# Mutating a minibinder against a Ralstonia XRE-family regulator

The target is an XRE-family transcriptional regulator from Ralstonia, possibly a single domain of it.

Target sequence: MIDERAKPEPEQVQAFGSRVRECRTAKGWNQRELAERIGVDRNWVSSIESGRQNVSLQTLRKFADALSVAPTDLLR

Starting binder: MADPDEDIDFENMTISEFRDFIQSPASPETLERIEDRLKASSDQEYLYELFRYARRALEAQRERDERRAARLAD

All structures and binding outcomes here are computed predictions, with no experimental measurement behind them.

## Helix 1 and the site around binder residue 50

Step 1. Glu11Ala + Ser16Thr + Arg19Phe is predicted, relative to the starting design, to be beneficial for binding. In the binder's loop, Ala11 keeps the backbone hydrogen bond to target Gln58 and adds one to target Leu57. In helix 1, Thr16 preserves serine's hydrogen bonds to target Asn54, while Phe19 lies against target Gln12, as arginine did, and also reaches Leu75. A nonpolar ring plausibly suits that leucine, though the credit cannot be divided. All three mutations enter the running best.

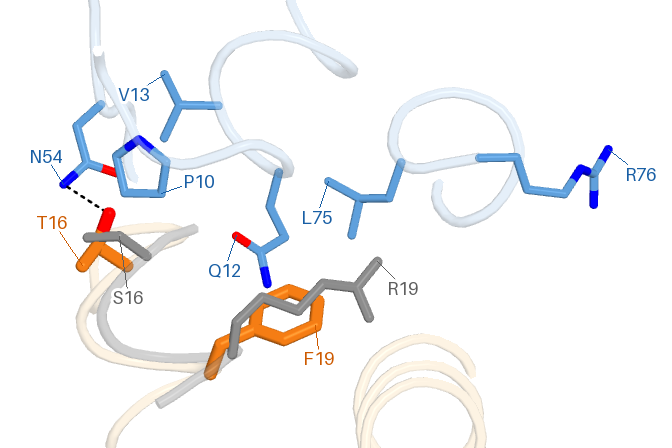
Ser16Thr and Arg19Phe near target Gln12, Asn54 and Leu75, with old side chains in gray, new ones in orange and target residues in blue. These views use one predicted model apiece and draw its polar contacts as dashes; the discussion ignores those that don't recur across predictions.

Step 2. Once Phe10Ile + Asn12Val + Thr16Val + Leu50Trp is introduced, the predicted interaction weakens sharply. Binder residues 10 and 12 only graze the target either way. Val16 lacks the hydroxyl that bonded to target Asn54. In helix 3, Trp50 gains target Leu75 but loses Leu60 and Pro71, and binder Tyr53 leaves target Thr72 and Arg76. The indole may be too bulky for this site.

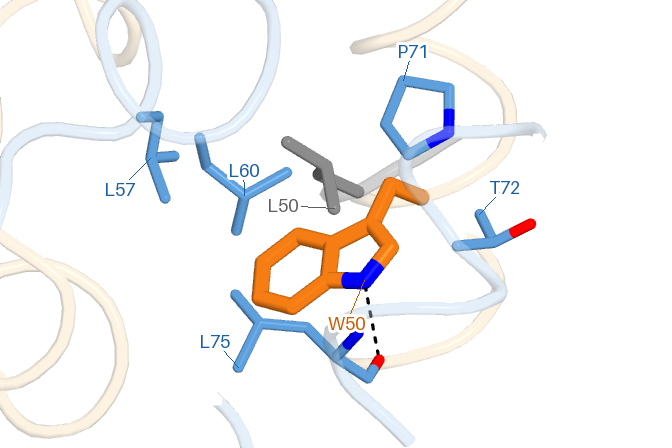
Leu50Trp with target Leu57, Leu60, Pro71, Thr72 and Leu75.

Step 3. Asn12Thr + Met13Val + Leu50Tyr + Tyr53Phe, within the binding region, is computed to strongly disfavor binding. Binder Tyr50 touches target Thr72 and Leu75, giving up Leu57, Leu60 and Pro71, and binder Phe53 has no lasting contact. Binder Val13 adds packing on target Leu57, but Ala11 loses its backbone bonds. A large ring at 50 may again be unsettling the surrounding interface.

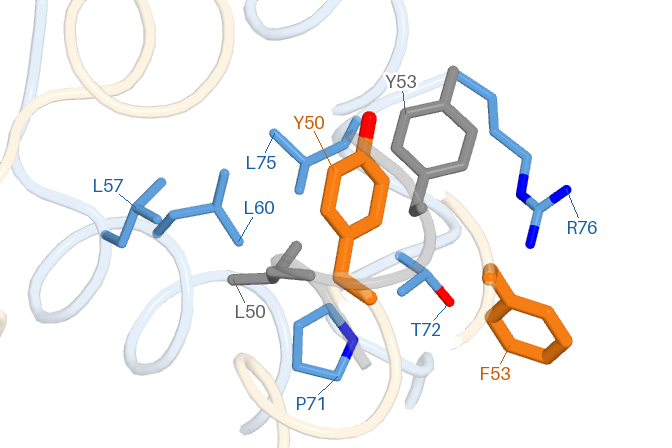
Leu50Tyr and Tyr53Phe with target Leu57, Pro71, Thr72, Leu75 and Arg76.

## The loop and helices around target Leu57

Step 4. In terms of predicted binding, Ala11Gln + Asp43Glu leaves the binder on par with the running best. Binder Gln11 makes the same backbone bonds to target Leu57 and Gln58, which need no particular side chain. Binder residue 43 stays clear of the target. Neither mutation is kept.

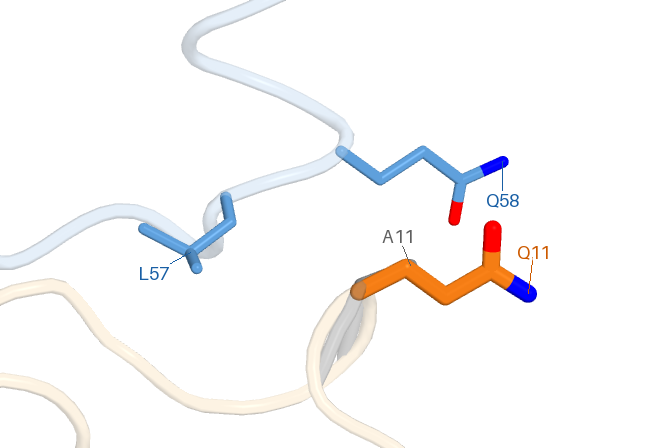
Ala11Gln beside target Leu57 and Gln58.

Step 5. Phe18His + Tyr46Lys + Leu50Ile + Tyr53Arg is expected, relative to the running best, to be highly detrimental to binding. Binder His18 still meets target Leu57, but with a more polar ring, and Lys46 puts a positive charge beside target Arg61. Binder Ile50 settles on target Pro71 and Leu75, while Arg53 retains only Thr72. Replacing the aromatic rings with polar groups probably suits this largely nonpolar surface poorly.

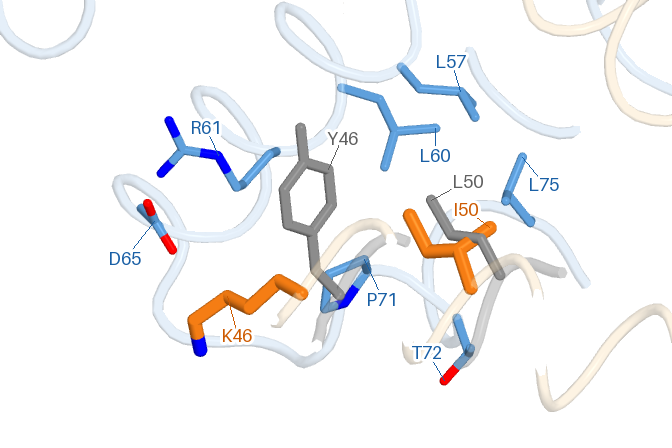
Leu50Ile and Tyr46Lys with target Leu57, Arg61, Pro71 and Leu75.

Step 6. With Ile15Val + Phe19Thr + Leu47Phe in place, the modelled interaction weakens. Binder Ile15 nestles among target Gln12, Val13, Phe16, Val55, Leu60 and Leu75, whereas valine, a carbon shorter, keeps only Val55 and Leu75. Binder Thr19 no longer reaches target Leu75. Binder Phe47 spreads from target Leu57 onto Gln58 and Arg61, apparently without making up the difference.

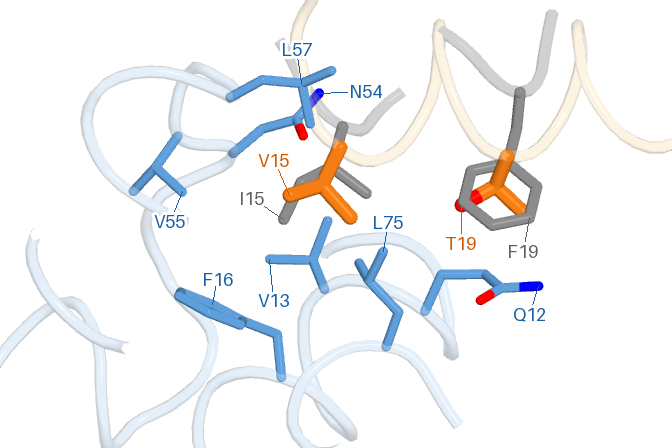
Ile15Val and Phe19Thr with target Gln12, Val13, Phe16, Val55 and Leu75.

Step 7. Ala11Leu + Tyr53Phe is predicted to have a neutral influence on binding. Binder Leu11 loses the backbone bond to target Leu57 but lies against Leu57, Gln58 and Arg61, perhaps an even trade. Binder Phe53 covers target Thr72, Leu75 and Arg76 just as tyrosine did, so this mutation alone is unlikely to explain step 3. The running best stands.

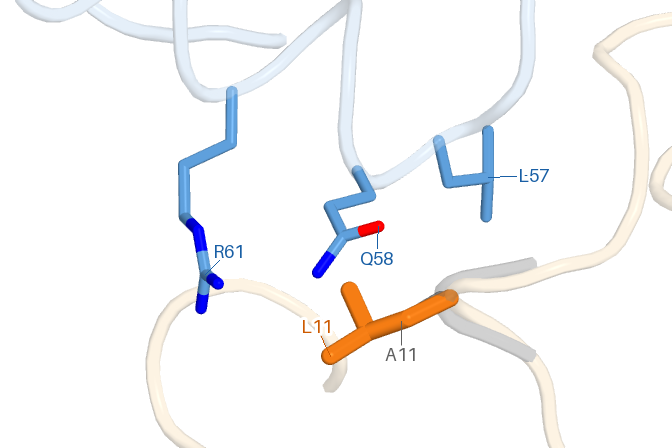
Ala11Leu beside target Leu57, Gln58 and Arg61.

Step 8. For binding the target, Phe10Thr + Ala11Val + Asp43Lys + Tyr46Gln is expected to make the binder inferior to the running best. Binder Val11 touches target Gln58 but loses the backbone bonds, possibly because a β-branched residue restricts the loop. Binder Gln46 stays on target Arg61 and gains a hydrogen bond to Asp65, yet offers no aromatic face. Binder Lys43 brushes target Arg61, a like charge, and residue 10 remains marginal.

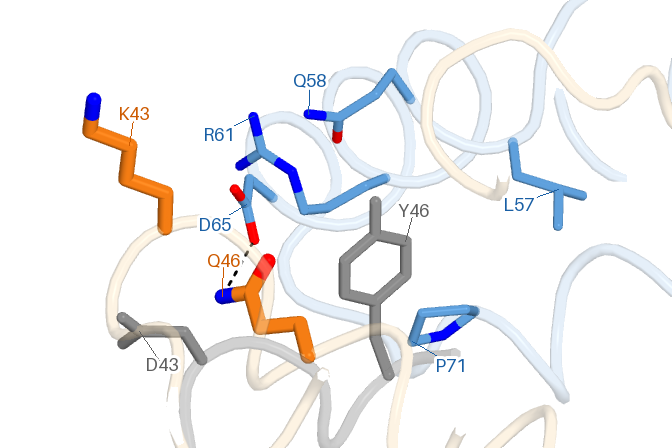
Tyr46Gln and Asp43Lys near target Arg61, Asp65 and Pro71.

Step 9. Ile15Val + Phe19Leu is, by prediction, detrimental to binding relative to the running best. Binder Val15 holds its backbone bonds to target Asn54 and Val55, but its packing shrinks to Leu75. Binder Leu19 keeps target Gln12 and loses Leu75. Together with step 6, this suggests that the patch needs filling, although both steps shrink the two positions at once.

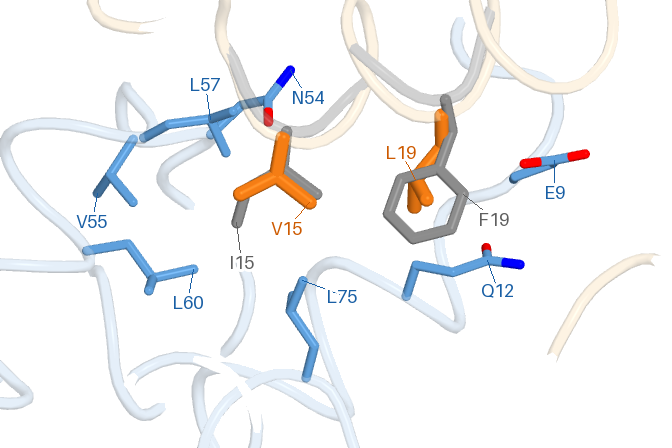
Ile15Val and Phe19Leu with target Gln12, Asn54, Val55, Leu60 and Leu75.

Step 10. Once Ala11Trp + Phe18Val is introduced, the computed interaction weakens greatly. Binder Trp11 contacts the same target residues as the tolerated leucine of step 7. Binder Val18 still touches target Leu57, but Ile15 loses target Leu60 and Phe19 loses target Leu75. The ring at 18 may brace those neighbors, though tryptophan's bulk could also be responsible.

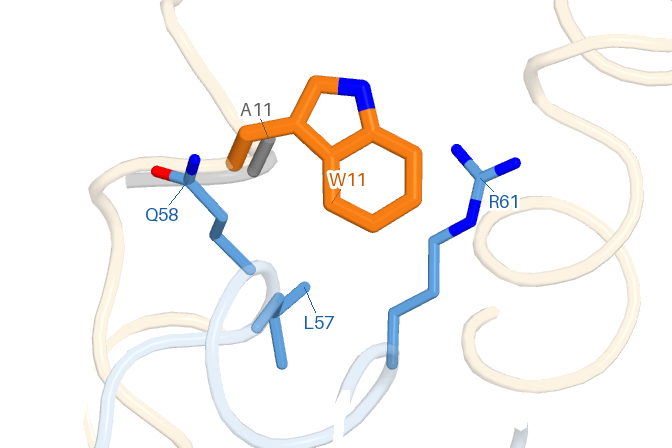
Ala11Trp beside target Leu57, Gln58 and Arg61.

## Helix 3 and its neighbors

Step 11. Gln23Arg + Tyr46Trp is predicted to favor binding. Where binder Tyr46 rested on target Arg61, tryptophan spans Leu57, Arg61 and Pro71. A broad indole can lie along an arginine while covering nonpolar neighbors, which may outweigh binder Leu47 leaving target Leu57 and Leu50 leaving target Leu60. Binder Arg23, in helix 1, just reaches target Gln12, where glutamine made no steady contact. Both mutations join the running best.

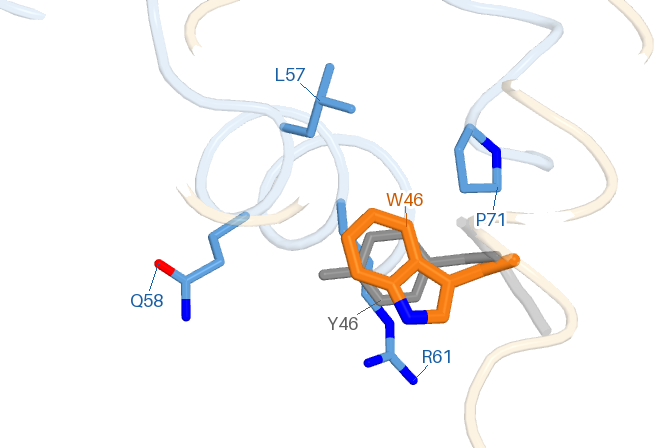
Tyr46Trp with target Leu57, Gln58, Arg61 and Pro71.

Step 12. In modelled binding, Tyr53Phe + Ala57Arg + Arg67Ala puts the binder level with the running best. Binder Tyr53 now hydrogen-bonds to the backbone of target Leu75. Phenylalanine cannot, but it keeps the packing and adds target Arg76, while binder Arg57 takes up a bond to that same backbone. Binder residue 67 is away from the interface. Nothing is carried forward.

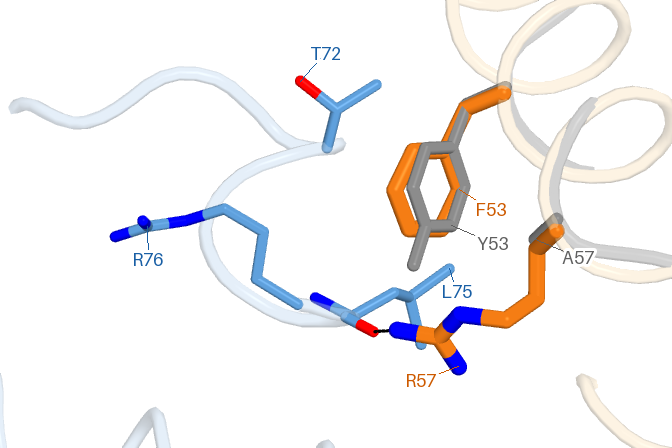
Tyr53Phe and Ala57Arg near target Thr72, Leu75 and Arg76.

Step 13. Met13Phe + Phe19Tyr + Tyr48Ala + Leu50Ile is expected to be detrimental to binding, compared with the running best. Binder Phe13 keeps the backbone bond to target Leu57, and residue 48 has no steady target contact. Binder Tyr19 loses target Leu75, as does Ile15, and Tyr53 loses its hydrogen bond there. Binder Ile50 trades target Leu57 and Thr72 for Leu75. Looser contact around that leucine may matter, but no single cause stands out.

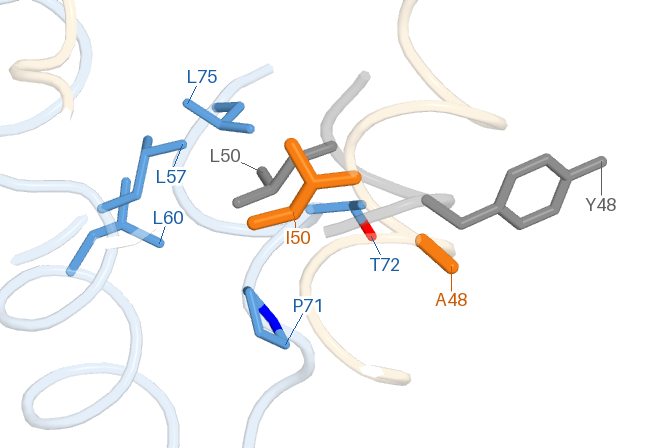
Leu50Ile and Tyr48Ala, with target Leu57, Pro71, Thr72 and Leu75.

Step 14. After Phe18Tyr + Leu50Met is introduced, the predicted interaction weakens markedly. Binder Tyr18 still meets target Leu57, and Met50 exchanges that leucine for target Leu60 and Leu75. These contacts do not explain so large a drop. Burying a hydroxyl at 18 or ordering a flexible methionine could be costly.

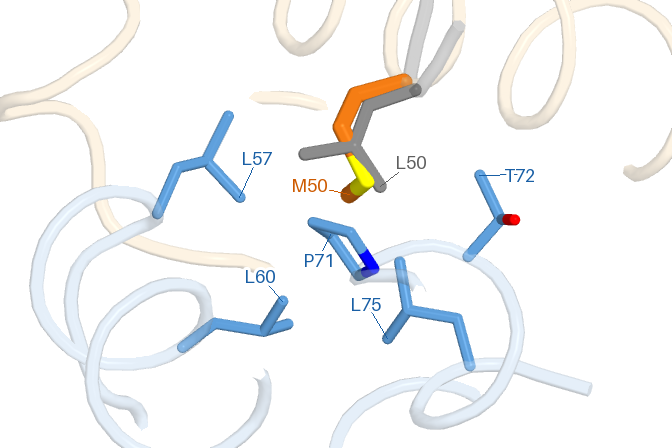
Leu50Met with target Leu57, Leu60, Pro71, Thr72 and Leu75.

Step 15. Phe10Leu + Ala11Ser + Leu50Phe is computed to disfavor binding. Binder Ser11 adds a hydrogen bond to target Gln58, and Leu10 stays peripheral. Binder Phe50 keeps leucine's partners and adds target Leu60 and Leu75, but binder Ile15 and Tyr53 both lose their packing on that Leu75. The ring may gain its contacts by crowding out its neighbors.

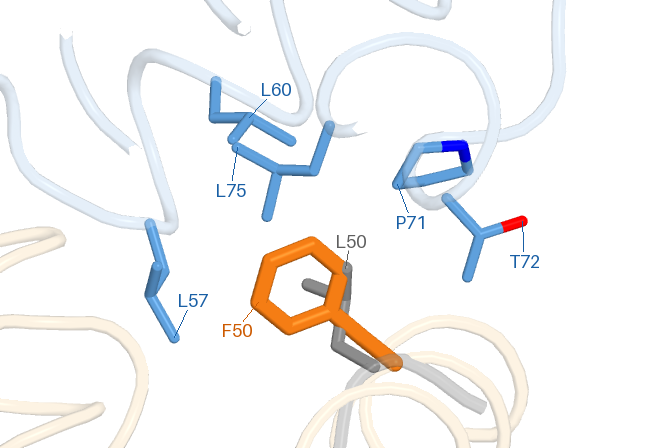
Leu50Phe with target Leu57, Leu60, Pro71, Thr72 and Leu75.

## The loop and the patch around target Leu75

Step 16. In terms of predicted binding, Ala11Asn + Met13His makes the binder inferior to the running best. Binder Asn11 retains the backbone bond to target Gln58 but loses the one to Leu57, along with its packing on Gln58. Unlike leucine in step 7, it offers no packing in return. Binder His13 keeps methionine's backbone bond, so any cost there is not visible in the contacts.

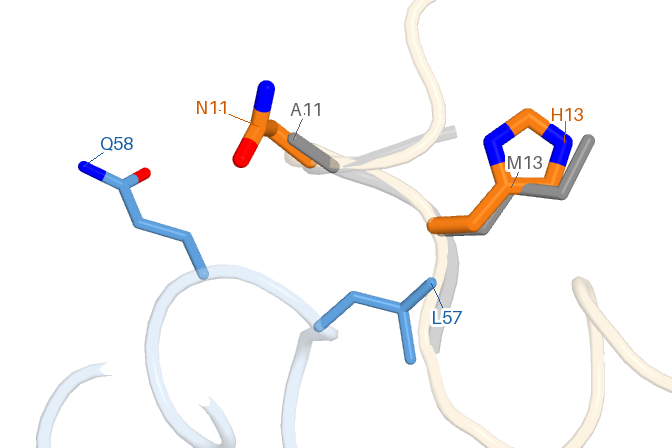
Ala11Asn and Met13His beside target Leu57 and Gln58.

Step 17. Ile15Arg + Thr16Ala + Arg23Asn + Gln61Glu is predicted, relative to the running best, to be severely detrimental to binding. Binder Arg15 touches target Gln12 and Leu75 but abandons Val13, Phe16, Val55 and Leu60, a nonpolar pocket ill suited to a charge. Binder residues 14, 15 and 16 all lose their hydrogen bonds to target Asn54, and 15 loses its bond to Val55. Binder residues 23 and 61 give up only glancing contacts, so the main damage probably lies at the start of helix 1.

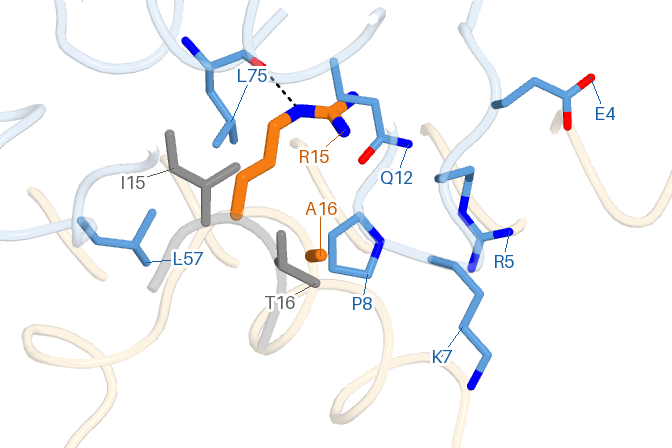
Ile15Arg and Thr16Ala with target Pro8, Gln12, Leu57 and Leu75.

Step 18. Once Met1Ser + Leu50Ile + Leu58Val + Arg68Asn is introduced, the modelled interaction strengthens. Of these binder positions, only 50 steadily touches the target, and isoleucine again trades target Leu57 and Thr72 for Leu75 while keeping Pro71. Binder Arg23 gains a hydrogen bond to target Gln12, and Ile15 loses target Leu75. Because Leu50Ile also appears in the setbacks of steps 5 and 13, its value may depend on the accompanying mutations, and the distant ones could act indirectly. All four are kept.

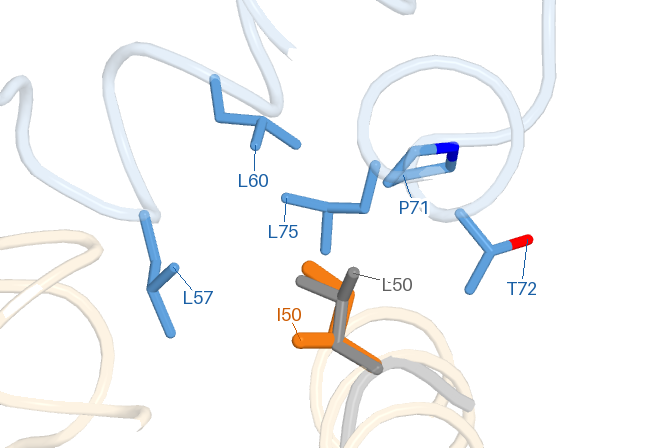
Leu50Ile with target Leu57, Leu60, Pro71, Thr72 and Leu75.

## What the target wants from a binder

The best design overall comes from step 18 and carries Met1Ser + Glu11Ala + Ser16Thr + Arg19Phe + Gln23Arg + Tyr46Trp + Leu50Ile + Leu58Val + Arg68Asn. It is predicted to bind far better than the start, with a confidently modelled interface.

Final binder: SADPDEDIDFANMTITEFFDFIRSPASPETLERIEDRLKASSDQEWLYEIFRYARRAVEAQRERDERNAARLAD

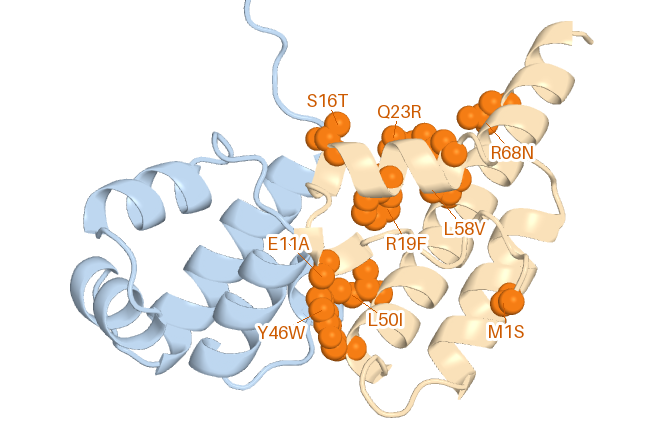
The whole final complex, with the target in pale blue, the binder in pale orange and side chains that differ from the start as orange spheres.

No mutation is tested alone, so these preferences are inferred from combinations. The predictions favor a binder loop whose backbone, at Ala11 and Met13, pairs with target Leu57 and Gln58, followed by Thr14 and Thr16, whose hydroxyls can bond to target Asn54. Binder position 11 also tolerates glutamine or leucine.

In helix 1, they favor binder Ile15 filling the pocket of target Gln12, Val13, Phe16 and Leu60, Phe18 against target Leu57, and Phe19 and Arg23 at target Gln12. In helix 3, they favor binder Trp46 across target Leu57 and Arg61, a compact isoleucine or leucine at 50 beside target Pro71, and tyrosine or phenylalanine at 53 over target Thr72, Leu75 and Arg76.

The predictions disfavor designs that shrink or charge binder residue 15, remove the hydroxyl at 16, replace Phe18 or Phe19, give up the ring at 46, or put an aromatic residue or methionine at 50. Extra contacts from a single side chain do not by themselves predict tighter binding, particularly when its neighbors lose theirs.